The target is a response regulator transcription factor from Actinomycetota.

Target sequence: MGGPMDTVRVFLIGRRTMCMEGLAAILSTCGSVSIVGRAHEWTEGLTRAKALDSDVVVVDMVHCPECGPATAASCVKELEDANVVILGVPGGDTTVVDALQAGALGFLSLDQADPDTVCSTVLAAARGEAAIDPRISSAVLARMRNLSQAVSTTGPHDASPTQREAQVLELLVKGCSNRQISVALHVSENTVKNHLHAIYAKLGAESRTQAVSEAIRRGLVSQ

Starting minibinder sequence: MSEEQYKKLKKLEKKLGGQFPIYMALIEKVMKMDKEEQEEKFKELKEDADEPEREFLELMWEIFQ

A model of the two together, with the target as the first chain:
């Protein structure tokens, strides 16, 4: 009845050639995926992924000595219109937590990177859905609980959001998406994400729902 | 495939771990190319391969000749 109406445009960033070629081979079997480009250098990859209007960007962080927590967060921050899937290892890589806190939608564990899992993770990310290995989810939750405890006990509590952060928080409580907030406040989505990050830290929140609940409880916004 | 090749493959599977299914998917795609393209692709892949990857590629070439 004709070809697919919507093809997911996937860009691959990673330094390991055989891994990237193998992922591309797997993704070519998915039926709804088109590989629009590949890069092995981070800066080039981010630039090209944006220029090609990629729907999903898969970022290989396995065995990357230059990849730290800031690299994962920067990838997600820079790829504002694309959904990010991280390829990594379970249980020991702090970049997973940082990437997920920055808004990555998927984590593809190297030890579960069979064709069906690769395809389903990428397609879920394209739909804006999270796809996370349960073992990673458990580690992420444990890490977030530890960070929450640390903020509670040691962080300087700068009790109030800034004026701009309060504006963002008001719209968040009303259920506005990051895009809707960016339009309403005449700022980029990256600016909104930065404000939300700061708001979450100030509220000790680990999620959007928790941030909304805490903001209401503290009387920081009108109901 | 010989018994010796099978034993080598099993050792490589353990060594490569989660990369093994990814690399097998690559080989499946390469084996669909014509023979001349296969030879060029294996040569190209070997240029950038680390030692376990090169060992894998060499074994695959032996098996699928």

All structures and effects on binding described here are computed by a structure prediction model, and none has been measured in a laboratory.

Trial 1 makes G18P in the starting design, our first parent (the best design so far). Binder G18, in a loop, grazes target L110 and D111. The mutation is predicted to be neutral and is not kept. Proline rests against target V89 and L110, and binder I22 also reaches L110, so added contact need not bring a gain.

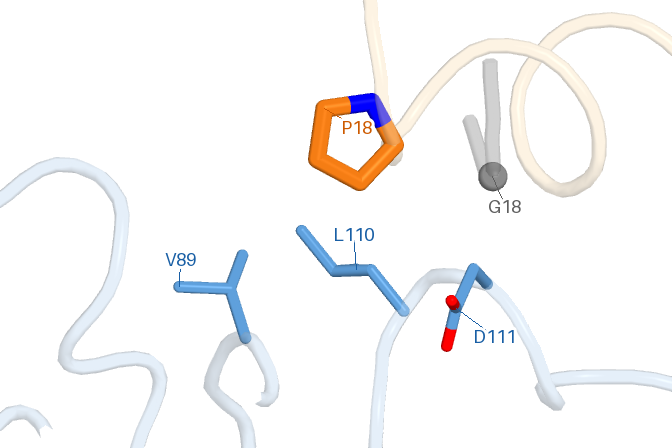
G18P beside target V89, L110 and D111, with the old side chain gray, the new one orange and target residues blue. These views use one predicted model apiece and draw its polar contacts as dashes; the text follows the consensus of the predictions, so the two can differ.

Trial 2 tests E53F in binder helix 4, where glutamate lies against target M18. It is predicted to be strongly deleterious, and the parent stays. No reliable binding pose emerges. Methionine often suits aromatic partners, but this ring may not fit.

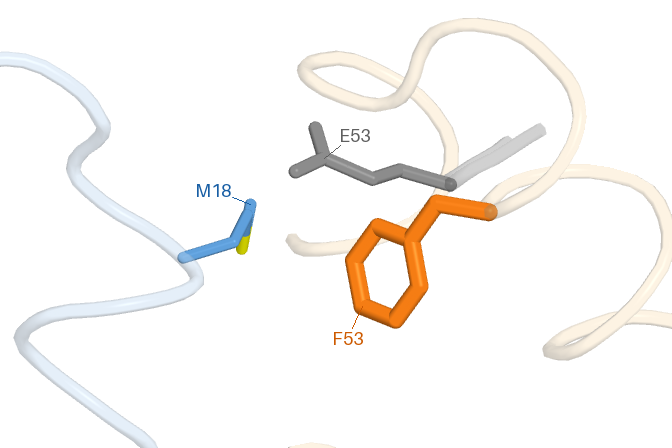
E53F with target M18.

Trial 3 combines Y23N, E53R and L57F. All three original residues touch target M18, and binder Y23 also meets target C19. The combination is predicted to be strongly deleterious and is dropped. The binder cannot be placed with confidence, perhaps because the packing around M18 is disrupted, though no single mutation can be blamed.

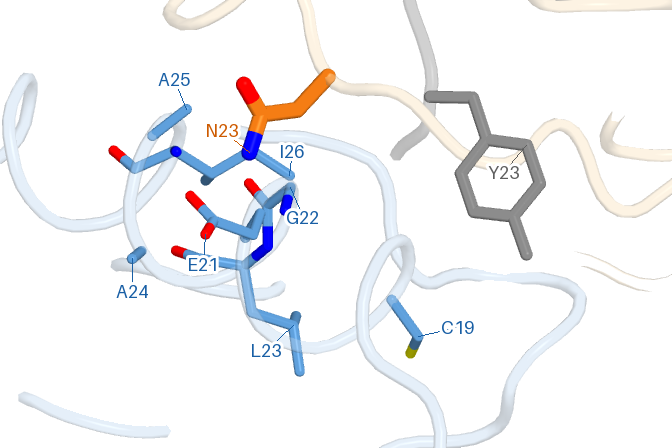
Y23N, overlaid on the parent's pose, near target C19 and E21 through I26.

Trial 4 makes E44L in binder helix 3, where glutamate has no lasting target contact. The predicted effect is neutral, leaving the parent unchanged. Leucine finds no steady partner either, which probably explains the indifference.

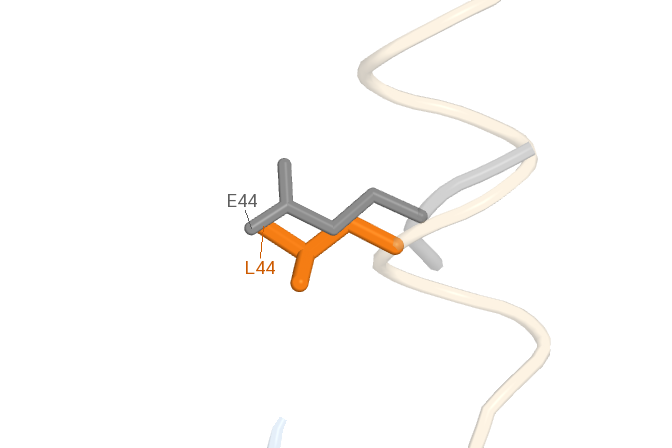
E44L, with no target residue near enough to draw.

In trial 5, L26I alters a residue of binder helix 2 that sits against target M18 and E21. It is predicted to be deleterious and is set aside. The pose becomes uncertain. Isoleucine is similarly hydrophobic but branches nearer the backbone, so shape appears to matter here.

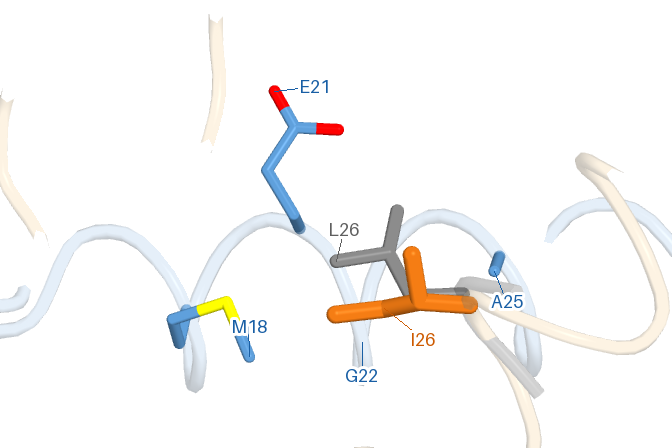
L26I with target M18, E21, G22 and A25.

Trial 6 joins A25Y, K29Y and E44L. In binder helix 2, A25 touches target I26 and K29 touches target A25, while binder E44 has no steady partner. Together the mutations are predicted to be beneficial, and this variant becomes the parent. Binder Y25 spans target I26, D114 and P115, binder Y29 covers target A25 and S28, and binder L44 brushes target T17 and E21. Binder Q19 and L26 also gain packing against target H63 and G22, respectively. Since E44L alone is neutral, the broad tyrosine rings are the likelier cause, although neither is tested alone.

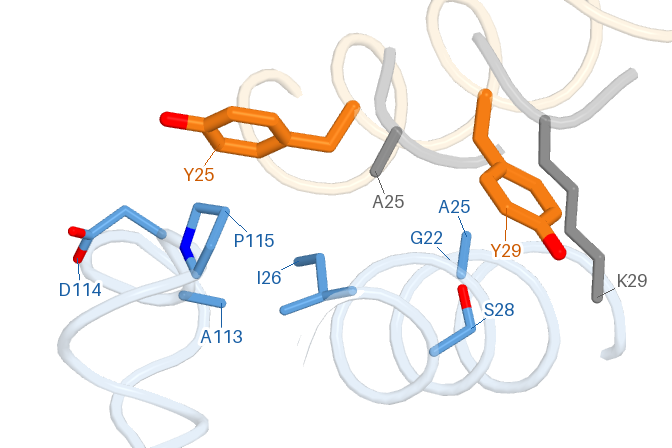
A25Y and K29Y with target A25, I26, S28, D114 and P115.

Trial 7 makes L57I in binder helix 4, where leucine contacts target M18. The mutation is predicted to be deleterious and is not kept. Isoleucine still touches M18, so the contacts do not explain the loss.

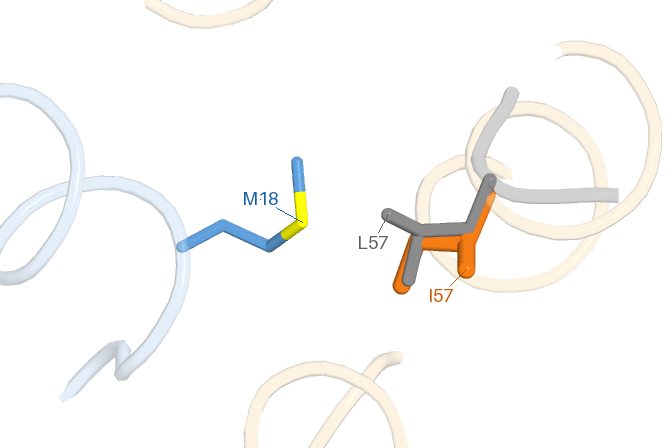
L57I with target M18.

Trial 8 tests Q19D in binder helix 2. Glutamine hydrogen bonds to target H63 and lies against both it and target L110. The change is predicted to be beneficial and enters the parent. Aspartate forms a salt bridge with target R16, while binder D50 loses its own bridge to that arginine. Binder L45 also leaves target M18, and binder D48 loses a hydrogen bond to the backbone of target T17. A negative charge near this basic part of the target may outweigh those losses.

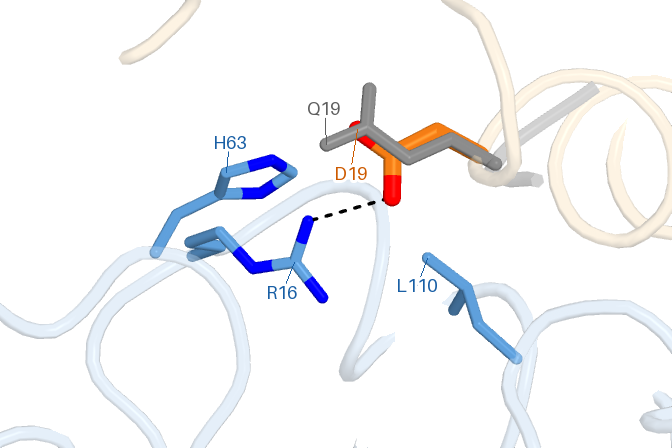
Q19D with target R16, H63 and L110.

In trial 9, L45M changes a leucine of binder helix 3 that rests on target E21. The predicted effect is deleterious, so leucine stays. Methionine contacts target M18 instead, and binder D48 regains its hydrogen bond to the backbone of target T17. The more flexible side chain may fill this space less well.

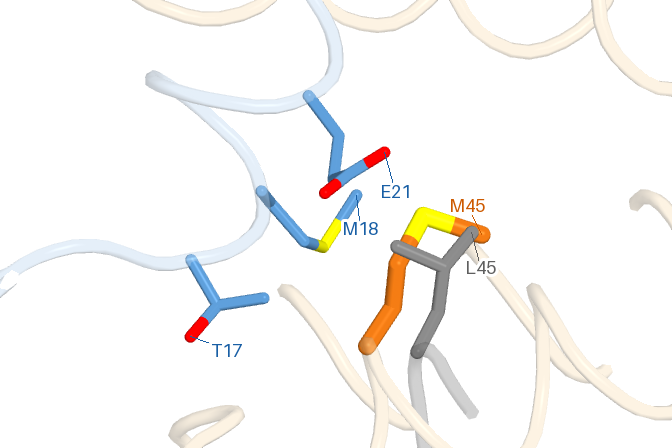
L45M with target T17, M18 and E21.

Trial 10 makes K41E in binder helix 3, where lysine forms a salt bridge with target E21. It is predicted to be strongly deleterious and is discarded. Glutamate holds no steady target contact. Reversing the charge probably turns an attraction into a repulsion.

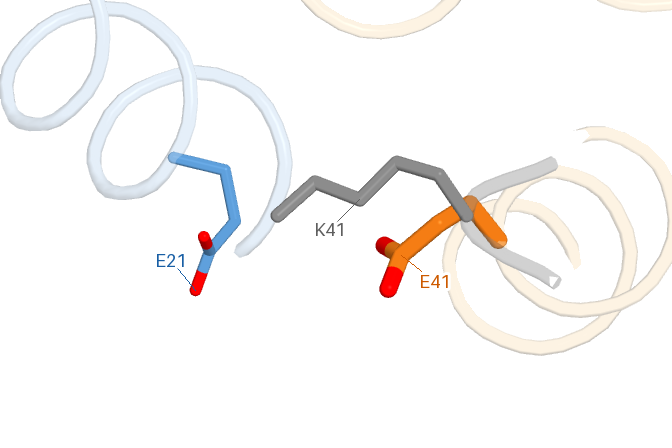
K41E with target E21.

Trial 11 combines Y23L, Y29H and F56H. Binder Y23 touches target M18 and C19, binder Y29 touches target A25, and binder F56 touches target M18. The set is predicted to be deleterious, and the parent stands. L23 keeps only M18, H29 keeps its partner, and H56 loses steady contact. Elsewhere, binder I22 meets target C19, binder D48 makes a backbone hydrogen bond to target T17, and binder K41 nears the similarly charged target R38. Thinner packing around M18 is plausible, but the three effects are entangled.

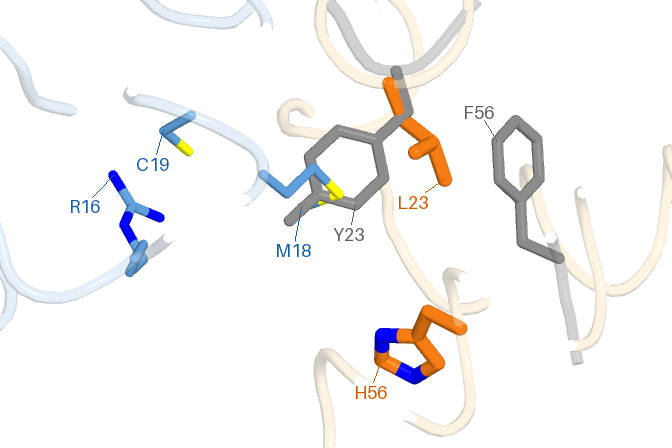
Y23L and F56H with target R16, M18 and C19.

Trial 12 isolates F56H, at the helix 4 ring that leans on target M18. Alone, it is also predicted to be deleterious and is not kept. Histidine again lacks a steady partner, and binder Y23 loses target C19, although binder I22 gains target C19 and L110 and binder D48 makes a backbone hydrogen bond to target T17. The methionine seems to prefer the larger, nonpolar ring.

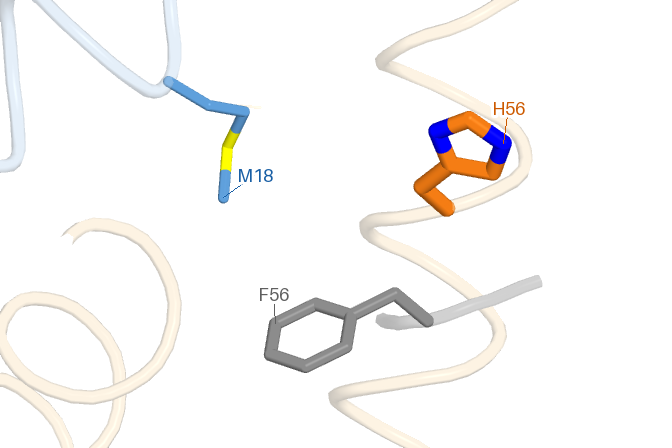
F56H with target M18.

Trial 13 makes Y23R in binder helix 2, where tyrosine covers target M18 and C19. This is predicted to be strongly deleterious, so tyrosine remains. The model finds no dependable pose. A charged side chain is probably ill suited to this nonpolar patch.

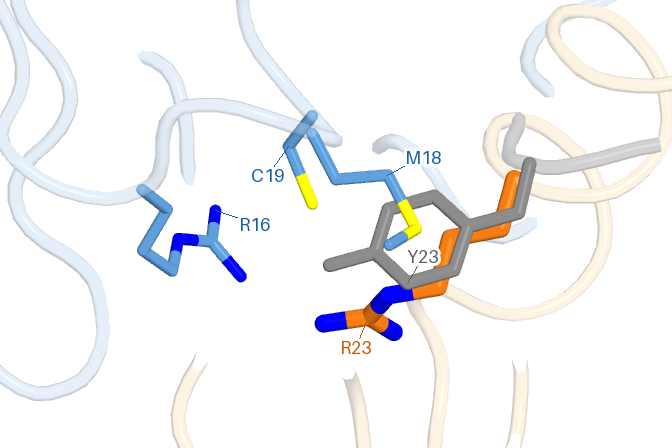
Y23R with target R16, M18 and C19.

In trial 14, D50T alters a binder loop residue that now has no steady target contact. The mutation is predicted to be beneficial and is carried forward. Threonine lightly touches target R16. Binder D19 trades its bridge to R16 for a hydrogen bond to target H63, binder L45 returns to target M18, and binder K41 nears the positive target R38. Removing one of several nearby acidic groups may let the others settle better, so the gain could be indirect.

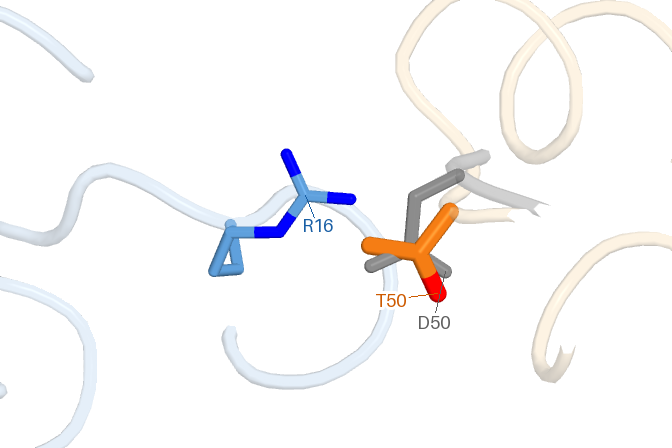
D50T with target R16.

Trial 15 tests P21Q in binder helix 2, where proline just reaches target D111. It is predicted to be neutral and is not adopted. Glutamine skims target D111 through D114, and binder D19 adds packing against target H63. Such glancing contacts probably contribute little.

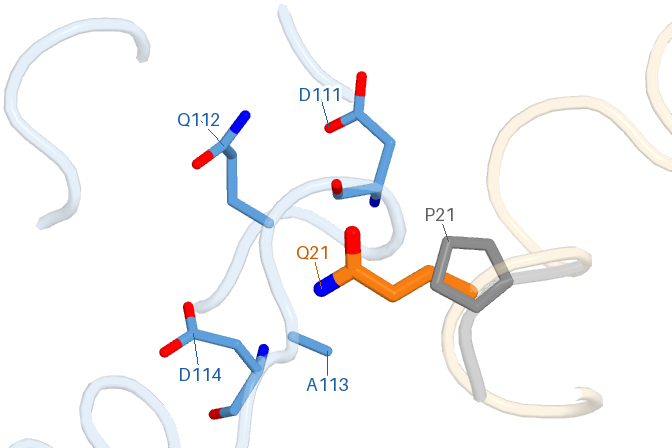
P21Q with target D111, Q112, A113 and D114.

Trial 16 joins G18W, L26K and A49T. Binder G18 grazes target L110 and D111, binder L26 lies against target M18, E21 and G22, and binder loop residue A49 brushes target R16. The trio is predicted to be strongly deleterious and is dropped. No trustworthy pose results. Burying a lysine at position 26 is a plausible cause, but the other mutations may contribute.

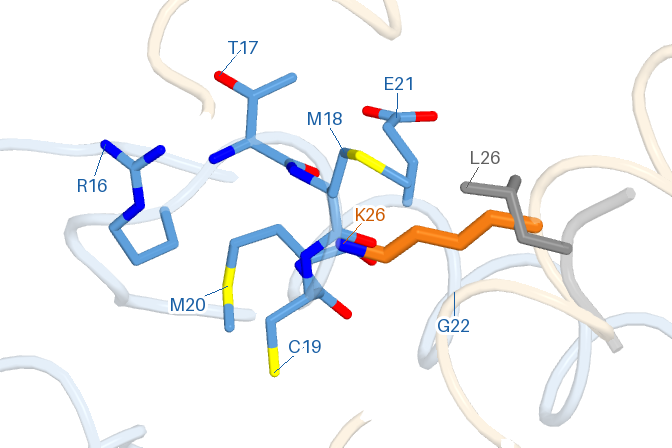
L26K, overlaid on the parent's pose, near target R16 through G22.

Trial 17 makes L57Y at the binder leucine that touches target M18. The predicted effect is strongly deleterious, and the parent is retained. The binder's placement becomes unreliable. With isoleucine also disfavored, this position seems to need leucine's shape as well as its size.

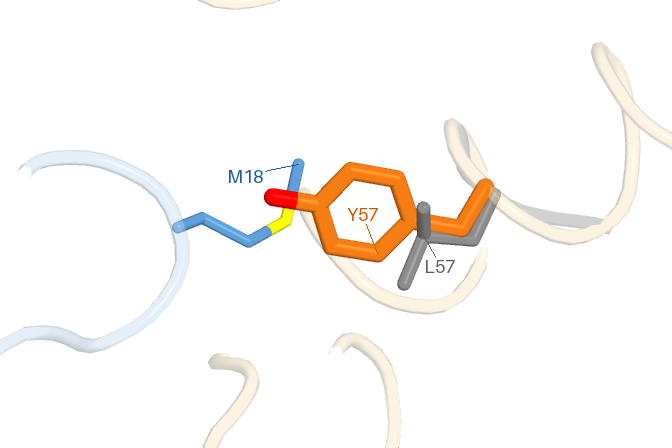
L57Y, overlaid on the parent's pose, with target M18.

Trial 18 tests K11E in binder helix 1, where lysine has no lasting target contact. It is predicted to be neutral and is not kept. Glutamate has no partner either, while binder D19 gains packing against target H63 and binder I22 exchanges target L23 for A113. Charge probably matters little at this position outside the interface.

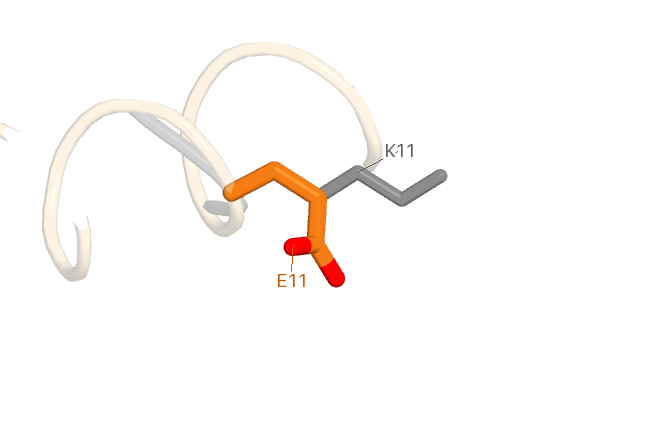
K11E, with no target residue near enough to draw.

The best design overall comes from trial 14 and carries Q19D, A25Y, K29Y, E44L and D50T. Relative to the start, these mutations together are predicted to be strongly beneficial, and the interface is modelled with confidence.

Final sequence: MSEEQYKKLKKLEKKLGGDFPIYMYLIEYVMKMDKEEQEEKFKLLKEDATEPEREFLELMWEIFQ

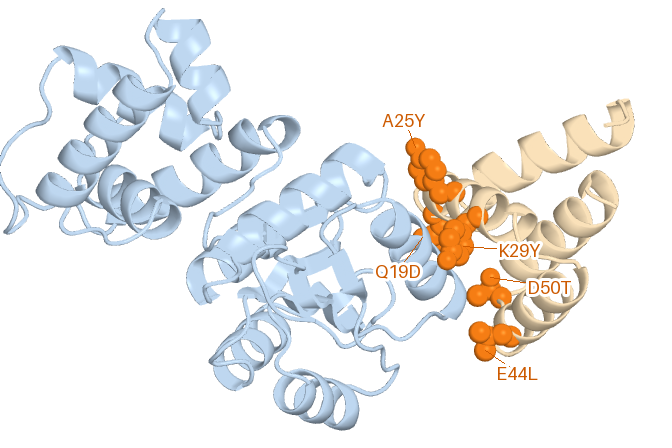
The final complex, with the target pale blue, the binder pale orange and the side chains changed from the start as orange spheres.

The predictions favor a binder that closely surrounds target M18, using Y23, L26, L45, E53, F56 and L57. They prefer aromatic rings at 23 and 56, leucine at 26, 45 and 57, and glutamate over phenylalanine at 53. Alongside this core, binder I22 lies against target G22 and L23, and tyrosines at binder positions 25 and 29, introduced together, extend the interface to target S28, D114 and P115.

At the polar rim, the predictions favor a positive residue at binder position 41 to pair with target E21, aspartate at 19 near target H63, and threonine over aspartate at 50. In the final model, binder D48 and E53 form salt bridges with target R16, and D48 also hydrogen bonds to target T17. The changes they disfavor are reversing the charge at 41, replacing the aromatic residues around target M18 with charged or more polar ones, and enlarging or reshaping the core leucines, even by substitutions that look conservative.